Target, a nucleotidyltransferase family protein from Paenibacillaceae: MRPHELFPIIERLEKCNITYSLGGSAVLYDLKLVDAVNDWDITVDCAKETLIEAIQDYDWAEQKSGDHPFASQYRIKIDSLNIEFIGYFALHTDHGVLRLPVSHVGTWDGIPVSSPEIWYVAYYLMNRKTKANLLLNYLKENRSTVNAALIRQLINTKMLNDELEQELGSLCN

Starting design, a 75-residue minibinder: SELRAMIRQTRRALRQAKTVDRIERLAEWARALRRALAEERARGGGHHHHQDDLDAADELLEELIRELLAARRQQ

Structure prediction before any mutation:
Amino acid sequence: MRPHELFPIIERLEKCNITYSLGGSAVLYDLKLVDAVNDWDITVDCAKETLIEAIQDYDWAEQKSGDHPFASQYRIKIDSLNIEFIGYFALHTDHGVLRLPVSHVGTWDGIPVSSPEIWYVAYYLMNRKTKANLLLNYLKENRSTVNAALIRQLINTKMLNDELEQELGSLCN
Amino acid sequence: SELRAMIRQTRRALRQAKTVDRIERLAEWARALRRALAEERARGGGHHHHQDDLDAADELLEELIRELLAARRQQ
Repeated sequence: MRPHELFPIIERLEKCNITYSLGGSAVLYDLKLVDAVNDWDITVDCAKETLIEAIQDYDWAEQKSGDHPFASQYRIKIDSLNIEFIGYFALHTDHGVLRLPVSHVGTWDGIPVSSPEIWYVAYYLMNRKTKANLLLNYLKENRSTVNAALIRQLINTKMLNDELEQELGSLCN
Repeated sequence: SELRAMIRQTRRALRQAKTVDRIERLAEWARALRRALAEERARGGGHHHHQDDLDAADELLEELIRELLAARRQQ
């Protein structure tokens, strides 16, 4: 799948001033850690009604609540485009609910792409160990790119377990 | 065609762009559309109506690039 296929949808988000970024496998692909993107995950920090207004003439459908550890406020799919929107992305932890705000470090063909720090934490919490380790190793090998302020923000939520907190903290040294 | 429509949409977005960040992302869009157009030419063969459509898309893309350069100078 190619990023320009998203341009009509992304322009809708921009026109409505929606805060968004590409997440999931797009983050891995942008960093050259995987070979393909088969679906689009777009995190949005906006009310569900605001998103629906932006995409109202597409074949959108709201999804039921996800299984553990999904704690986001909503999910909306456009199956014809292989897009899933994740509203106010959040995951359950042993300590509560961790909010993962929209952030972006760069762009892929002009579309904001989410931070590897955010998606490392997300994949870790979702028990997606292969993807989590790809991002962790990328961050270890590219320490100058590490967003220390974002890591401190995540640690200060007090929602992370000790292992994750120690691993993230070590990236800032 | 879809590429022509995306180029026209990108031009409209540029006219409304208010920030350096948005203008630079639209410049990346234009480069992505140029690659997509080149790929379509390589794939499409010699059918005359298809070539005319690609030529029209190239003309729109050149206009977009000129508009992007002008917008960057205003920043």

The site has a helical part, including target H4, F7, P8, I10, E11 and E14, and a strand-and-loop part, including T107, D109, G110 and P112, with R2 on another loop. The binder meets it with its first two helices. All structures and outcomes here come from computer predictions, not from measurements. Each variant is made from the incumbent, the best design so far, and compared with it. Changes always refer to binder residues.

What does R22→A + E39→D do? On helix 2, R22 forms salt bridges with target E11 and E14, and E39 forms one with target R2.

Result: The pair is predicted to impair binding severely, and no reliable pose emerges. Alanine has no charge and aspartate has less reach than glutamate, so bridges at both ends of the interface may suffer.

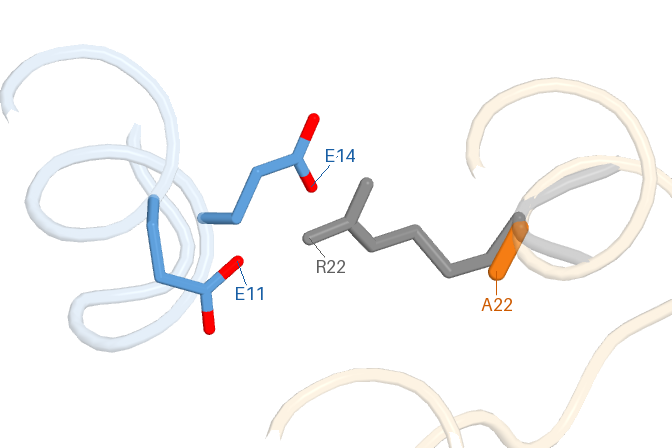
R22→A overlaid on the incumbent's pose near E11 and E14, with the old side chain gray, the new one orange and target residues blue. Dashes in these pictures mark polar contacts in a single prediction; the text counts only contacts that most of the models share.

What about A13→P + R22→K + E28→V? A13, on helix 1, grazes target E11, while R22 bridges to E11 and E14. E28, on helix 2, hydrogen-bonds to target T107 and the G110 backbone and rests against D109 and G110.

Result: This variant is predicted to diminish binding greatly, and its placement is uncertain. Proline may disrupt helix 1 and valine cannot make the hydrogen bonds, so the conservative lysine cannot be judged separately.

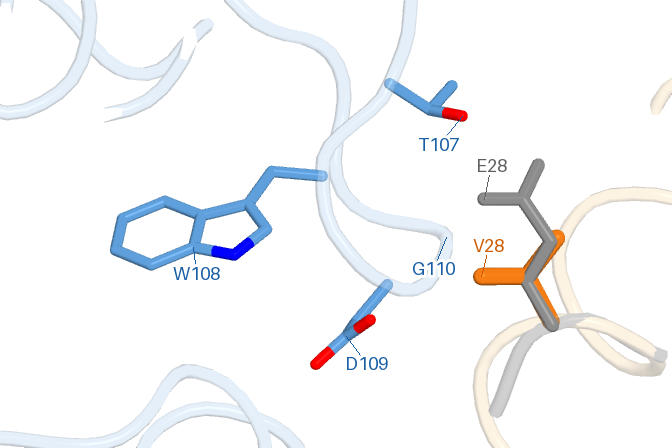
E28→V overlaid on the incumbent's pose near target T107, D109 and G110.

How does W29→R fare? W29, in the middle of helix 2, lies against target F7, I10, E11 and G110 and hydrogen-bonds to the G110 backbone.

Result: Arginine is predicted to improve binding, and this variant becomes the incumbent. R29 still packs on F7 and adds a salt bridge to E11. Its long stem and positive tip probably suit a spot where an aromatic ring adjoins acidic residues.

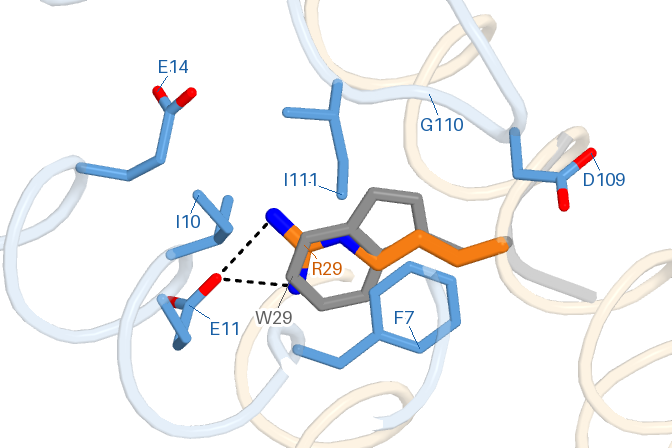
W29→R with target F7, I10, E11, E14 and G110.

What follows from A32→L? This helix 2 alanine sits against target F7 and D109.

Result: The change is predicted to impair binding sharply, leaving no dependable pose. The space between F7 and D109 is probably too tight for leucine.

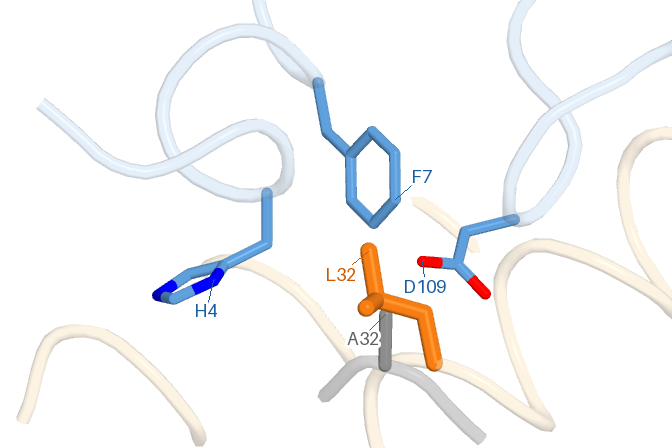
A32→L with target H4, F7 and D109.

What is the effect of Q9→M + A13→L? Both lie on helix 1, where Q9 packs against target E11 and A13 only brushes it.

Result: Together they are predicted to diminish binding markedly, and the binder finds no clear position. Extra nonpolar bulk beside E11 may be unwelcome, though either change could be responsible.

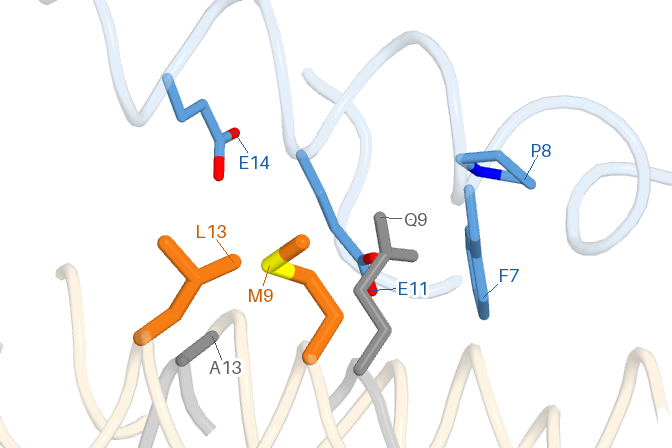
Q9→M + A13→L with target F7, P8, E11 and E14.

How does M6→L + Q9→L + E28→Q compare? M6, on helix 1, contacts target H4 and P8, and Q9 contacts E11. E28 lies along D109 and G110, hydrogen-bonding to T107 and the G110 backbone.

Result: The trio is predicted to boost binding and is carried forward. L6 and Q28 keep their predecessors' contacts and L9 additionally reaches P8, although R29 loses its bridge to E11. Better nonpolar cover for P8 could help, as could removing a negative charge beside D109, but no single change can be credited.

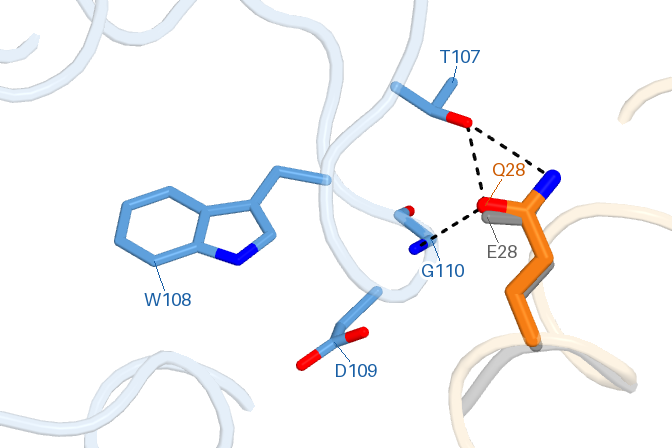
E28→Q with target T107, D109 and G110.

What happens with R29→E? In the new incumbent, R29 packs on target F7 and forms a salt bridge with E14.

Result: Reversing the charge is predicted to impair binding heavily, with no trustworthy pose. Glutamate is probably repelled by target E11 and E14, the residues that arginine can pair with.

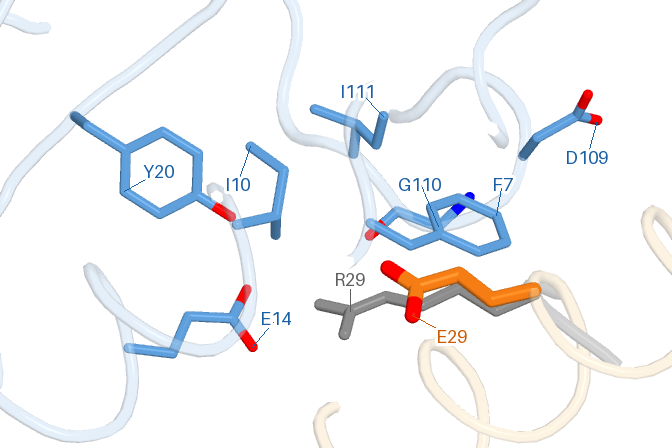
R29→E overlaid on the incumbent's pose near target F7, I10, E14 and G110.

Where does Q28→M lead? Q28 hydrogen-bonds to target T107 and the G110 backbone while packing on D109 and G110.

Result: Methionine is predicted to leave binding about the same, and Q28 stays. M28 keeps the packing but loses both hydrogen bonds, while binder R29 regains its bridge to E11. Either those bonds contribute little or the bridge makes up for them.

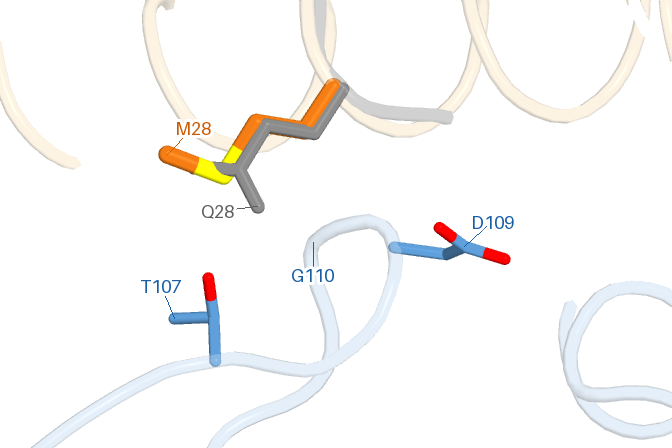
Q28→M with target T107, D109 and G110.

And L33→M? L33, on helix 2, rests on target H4 and F7.

Result: Although chemically modest, this change is predicted to diminish binding substantially. M33 touches F7 but no longer H4. Branched leucine may fit better than flexible methionine, though the contacts hardly explain so large an effect.

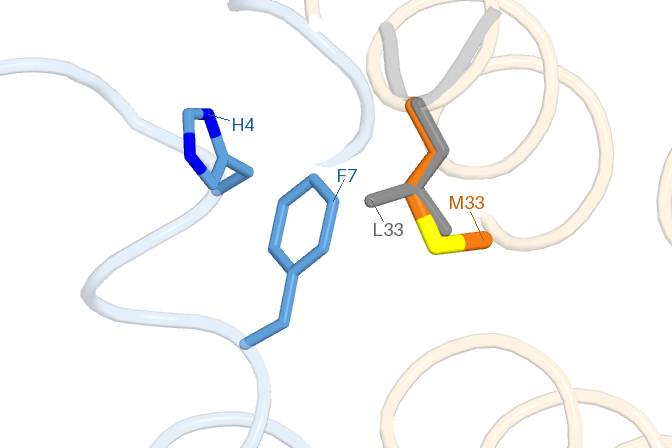
L33→M with target H4 and F7.

What comes of A32→S + L33→E + A36→V? Along helix 2, A32 contacts target F7 and D109, L33 contacts H4 and F7, and A36 just reaches H4.

Result: The combination is predicted to impair binding drastically, and no convincing pose remains. A hydroxyl and a charge against the nonpolar F7 ring are plausible causes, but the three effects cannot be separated.

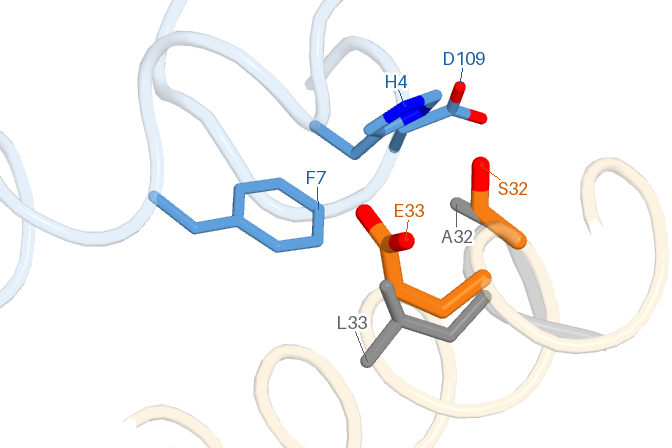
L33→E + A32→S overlaid on the incumbent's pose near target H4, F7 and D109.

How does helix 1 respond to L9→W + A13→H? L9 lies against target P8 and E11, and A13 skims E11.

Result: These changes are predicted to diminish binding greatly. W9 packs on E11 and hydrogen-bonds to it but leaves P8, while H13 grazes K15. Binder L6 also loses H4, and R22 loses its bridge to E11. The larger rings may push neighbouring contacts out of place.

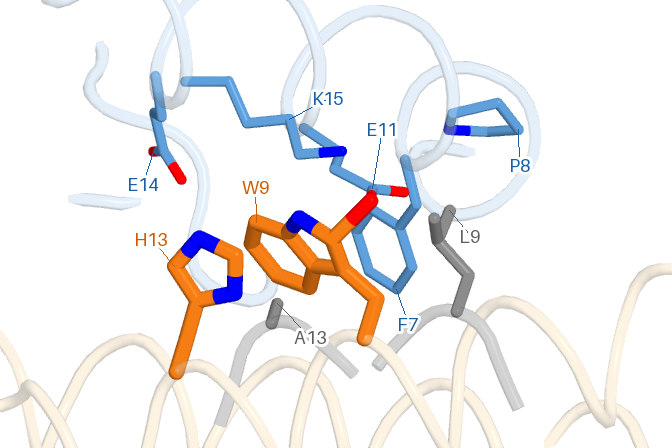
L9→W + A13→H with target P8, E11, E14 and K15.

What does A36→V + R41→M bring? Both are on helix 2, where A36 makes marginal contact with target H4 and R41 has no lasting target contact.

Result: The pair is predicted to improve binding and becomes the incumbent. V36 now packs against H4, while M41 stays out of the interface. Filling a small gap at H4 is the likelier explanation, although an indirect effect of M41 remains possible.

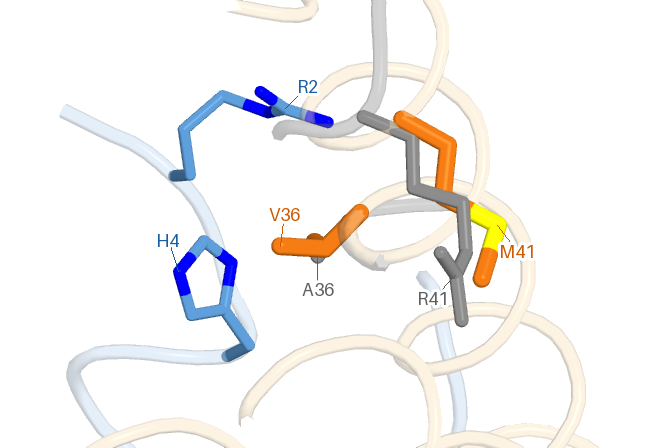
A36→V + R41→M with target R2 and H4.

How does A32→I + V36→L turn out? A32 sits against target F7 and D109, and V36 against H4.

Result: This variant is predicted to impair binding. L36 keeps H4, but I32 touches only D109. Binder A13 gains packing on E11, while Q28 loses its packing on D109 and the R35–D109 and E39–R2 salt bridges disappear. The added bulk may lever helix 2 away, in keeping with the earlier leucine at 32.

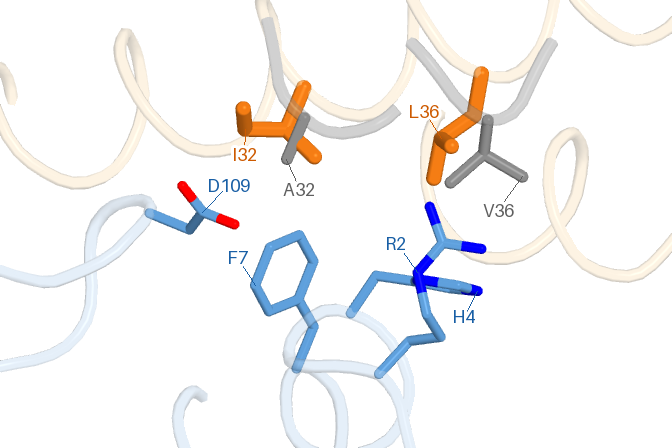
A32→I + V36→L with target R2, H4, F7 and D109.

What about R29→W + V36→A, which restores two starting residues? Here R29 packs on target F7, bridges to E14 and hydrogen-bonds to the G110 backbone, while V36 packs on H4.

Result: The reversal is predicted to diminish binding severely, and the pose becomes unreliable. It removes the charge at 29 and trims the side chain facing H4. That does not fully explain the result, since the starting design docks with both residues.

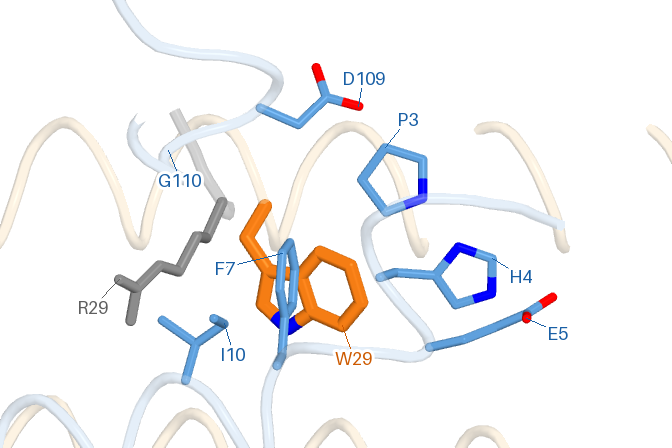
R29→W overlaid on the incumbent's pose near target F7, I10, D109 and G110.

What is the effect of A13→H + R22→L? A13 lightly touches target E11, and R22 forms a salt bridge with it.

Result: The two are predicted to impair binding strongly. H13 packs on E11, but L22 merely brushes E14, and binder A32 loses F7. The missing salt bridge is a likely cost, although histidine at 13, also present in an earlier poor variant, may share the blame.

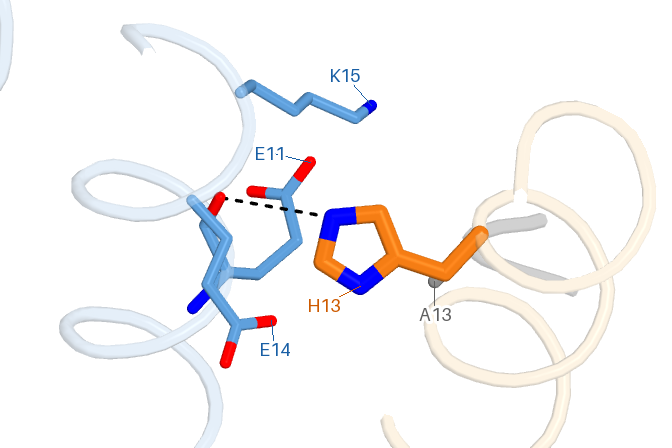
A13→H with target E11, E14 and K15.

How does Q28→N + R29→D + E39→Y fare? Q28 hydrogen-bonds to target T107 and G110, R29 engages F7, E14 and G110, and E39 pairs with R2.

Result: This set is predicted to diminish binding steeply, with no credible pose. Aspartate at 29 probably meets the same repulsion as glutamate. Asparagine's shorter reach and the removal of the charge facing R2 may add to it.

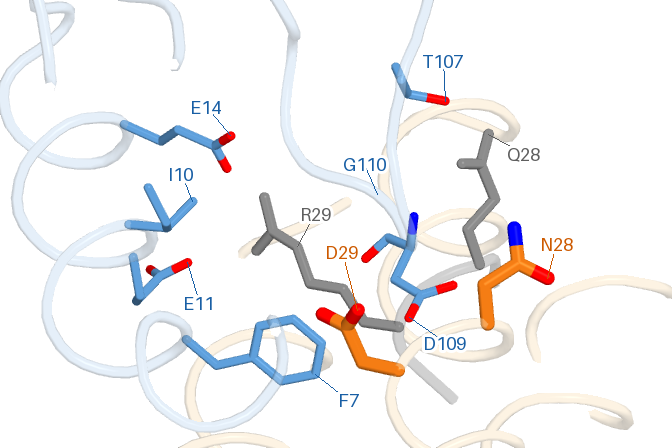
R29→D + Q28→N overlaid on the incumbent's pose near target F7, E11, E14, T107 and G110.

What does R12→S do? R12, on helix 1, makes no persistent contact with the target.

Result: Predicted binding is essentially unchanged, and the incumbent stays. S12 makes no steady contact either, suggesting that a positive charge does little here without a partner.

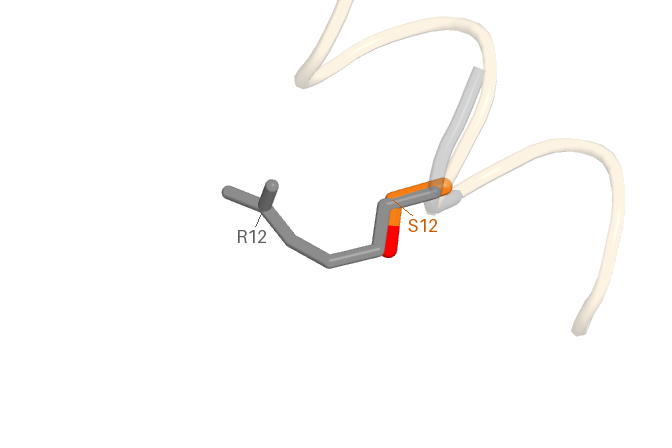
R12→S, with no target residue near enough to show.

What happens with Q74→R? Q74 lies near the end of helix 3, without stable target contacts.

Result: Arginine is predicted to make no real difference to binding and is not kept. R74 also stays clear of the target, probably too far from its acidic residues to matter.

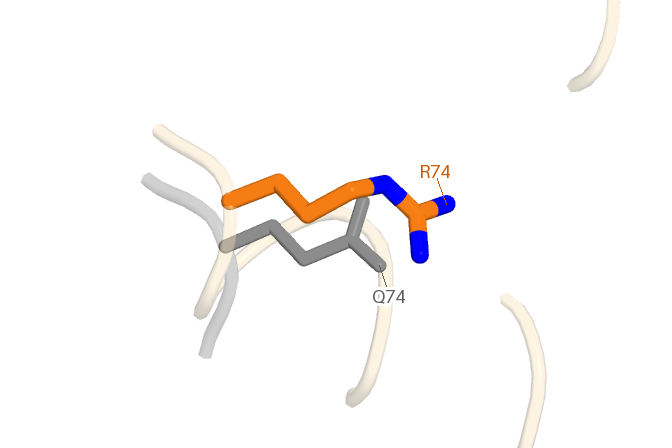
Q74→R, with no target residue within range of the view.

The best design overall carries M6→L + Q9→L + E28→Q + W29→R + A36→V + R41→M. It is predicted to improve binding greatly over the start, and its interface is modelled with confidence.

Final design: SELRALIRLTRRALRQAKTVDRIERLAQRARALRRVLAEEMARGGGHHHHQDDLDAADELLEELIRELLAARRQQ

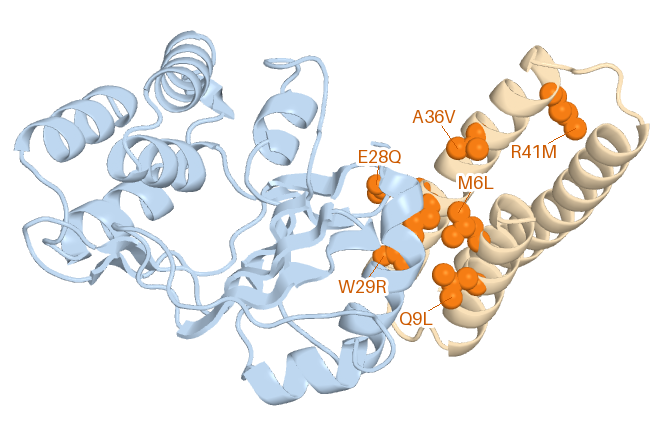
The final complex, with the target pale blue, the binder pale orange and side chains that differ from the start as orange spheres.

The predictions favor a binder whose second helix carries most of the interface, with charges matched to the target's. Binder R22, R25 and R29 pair with target E11 and E14, R35 with D109, and E39 with R2. Arginine at 29, which also packs on F7, has the most direct support, whereas R25 and R35 are never varied. At 28, glutamine or methionine serves about equally well against target D109 and G110.

Around target H4, F7 and P8, the predictions favor closely fitted nonpolar side chains: leucine at binder 6, 9 and 33, alanine at 32 and valine at 36, though those at 6, 9 and 36 are tested only alongside other changes. They argue against an acid at 29, extra bulk at 32 and methionine at 33. Variants that replace A13, R22 or E39 also fare poorly, though always in combination, while the changes tried at 12 and 74, outside the interface, offer no predicted gain.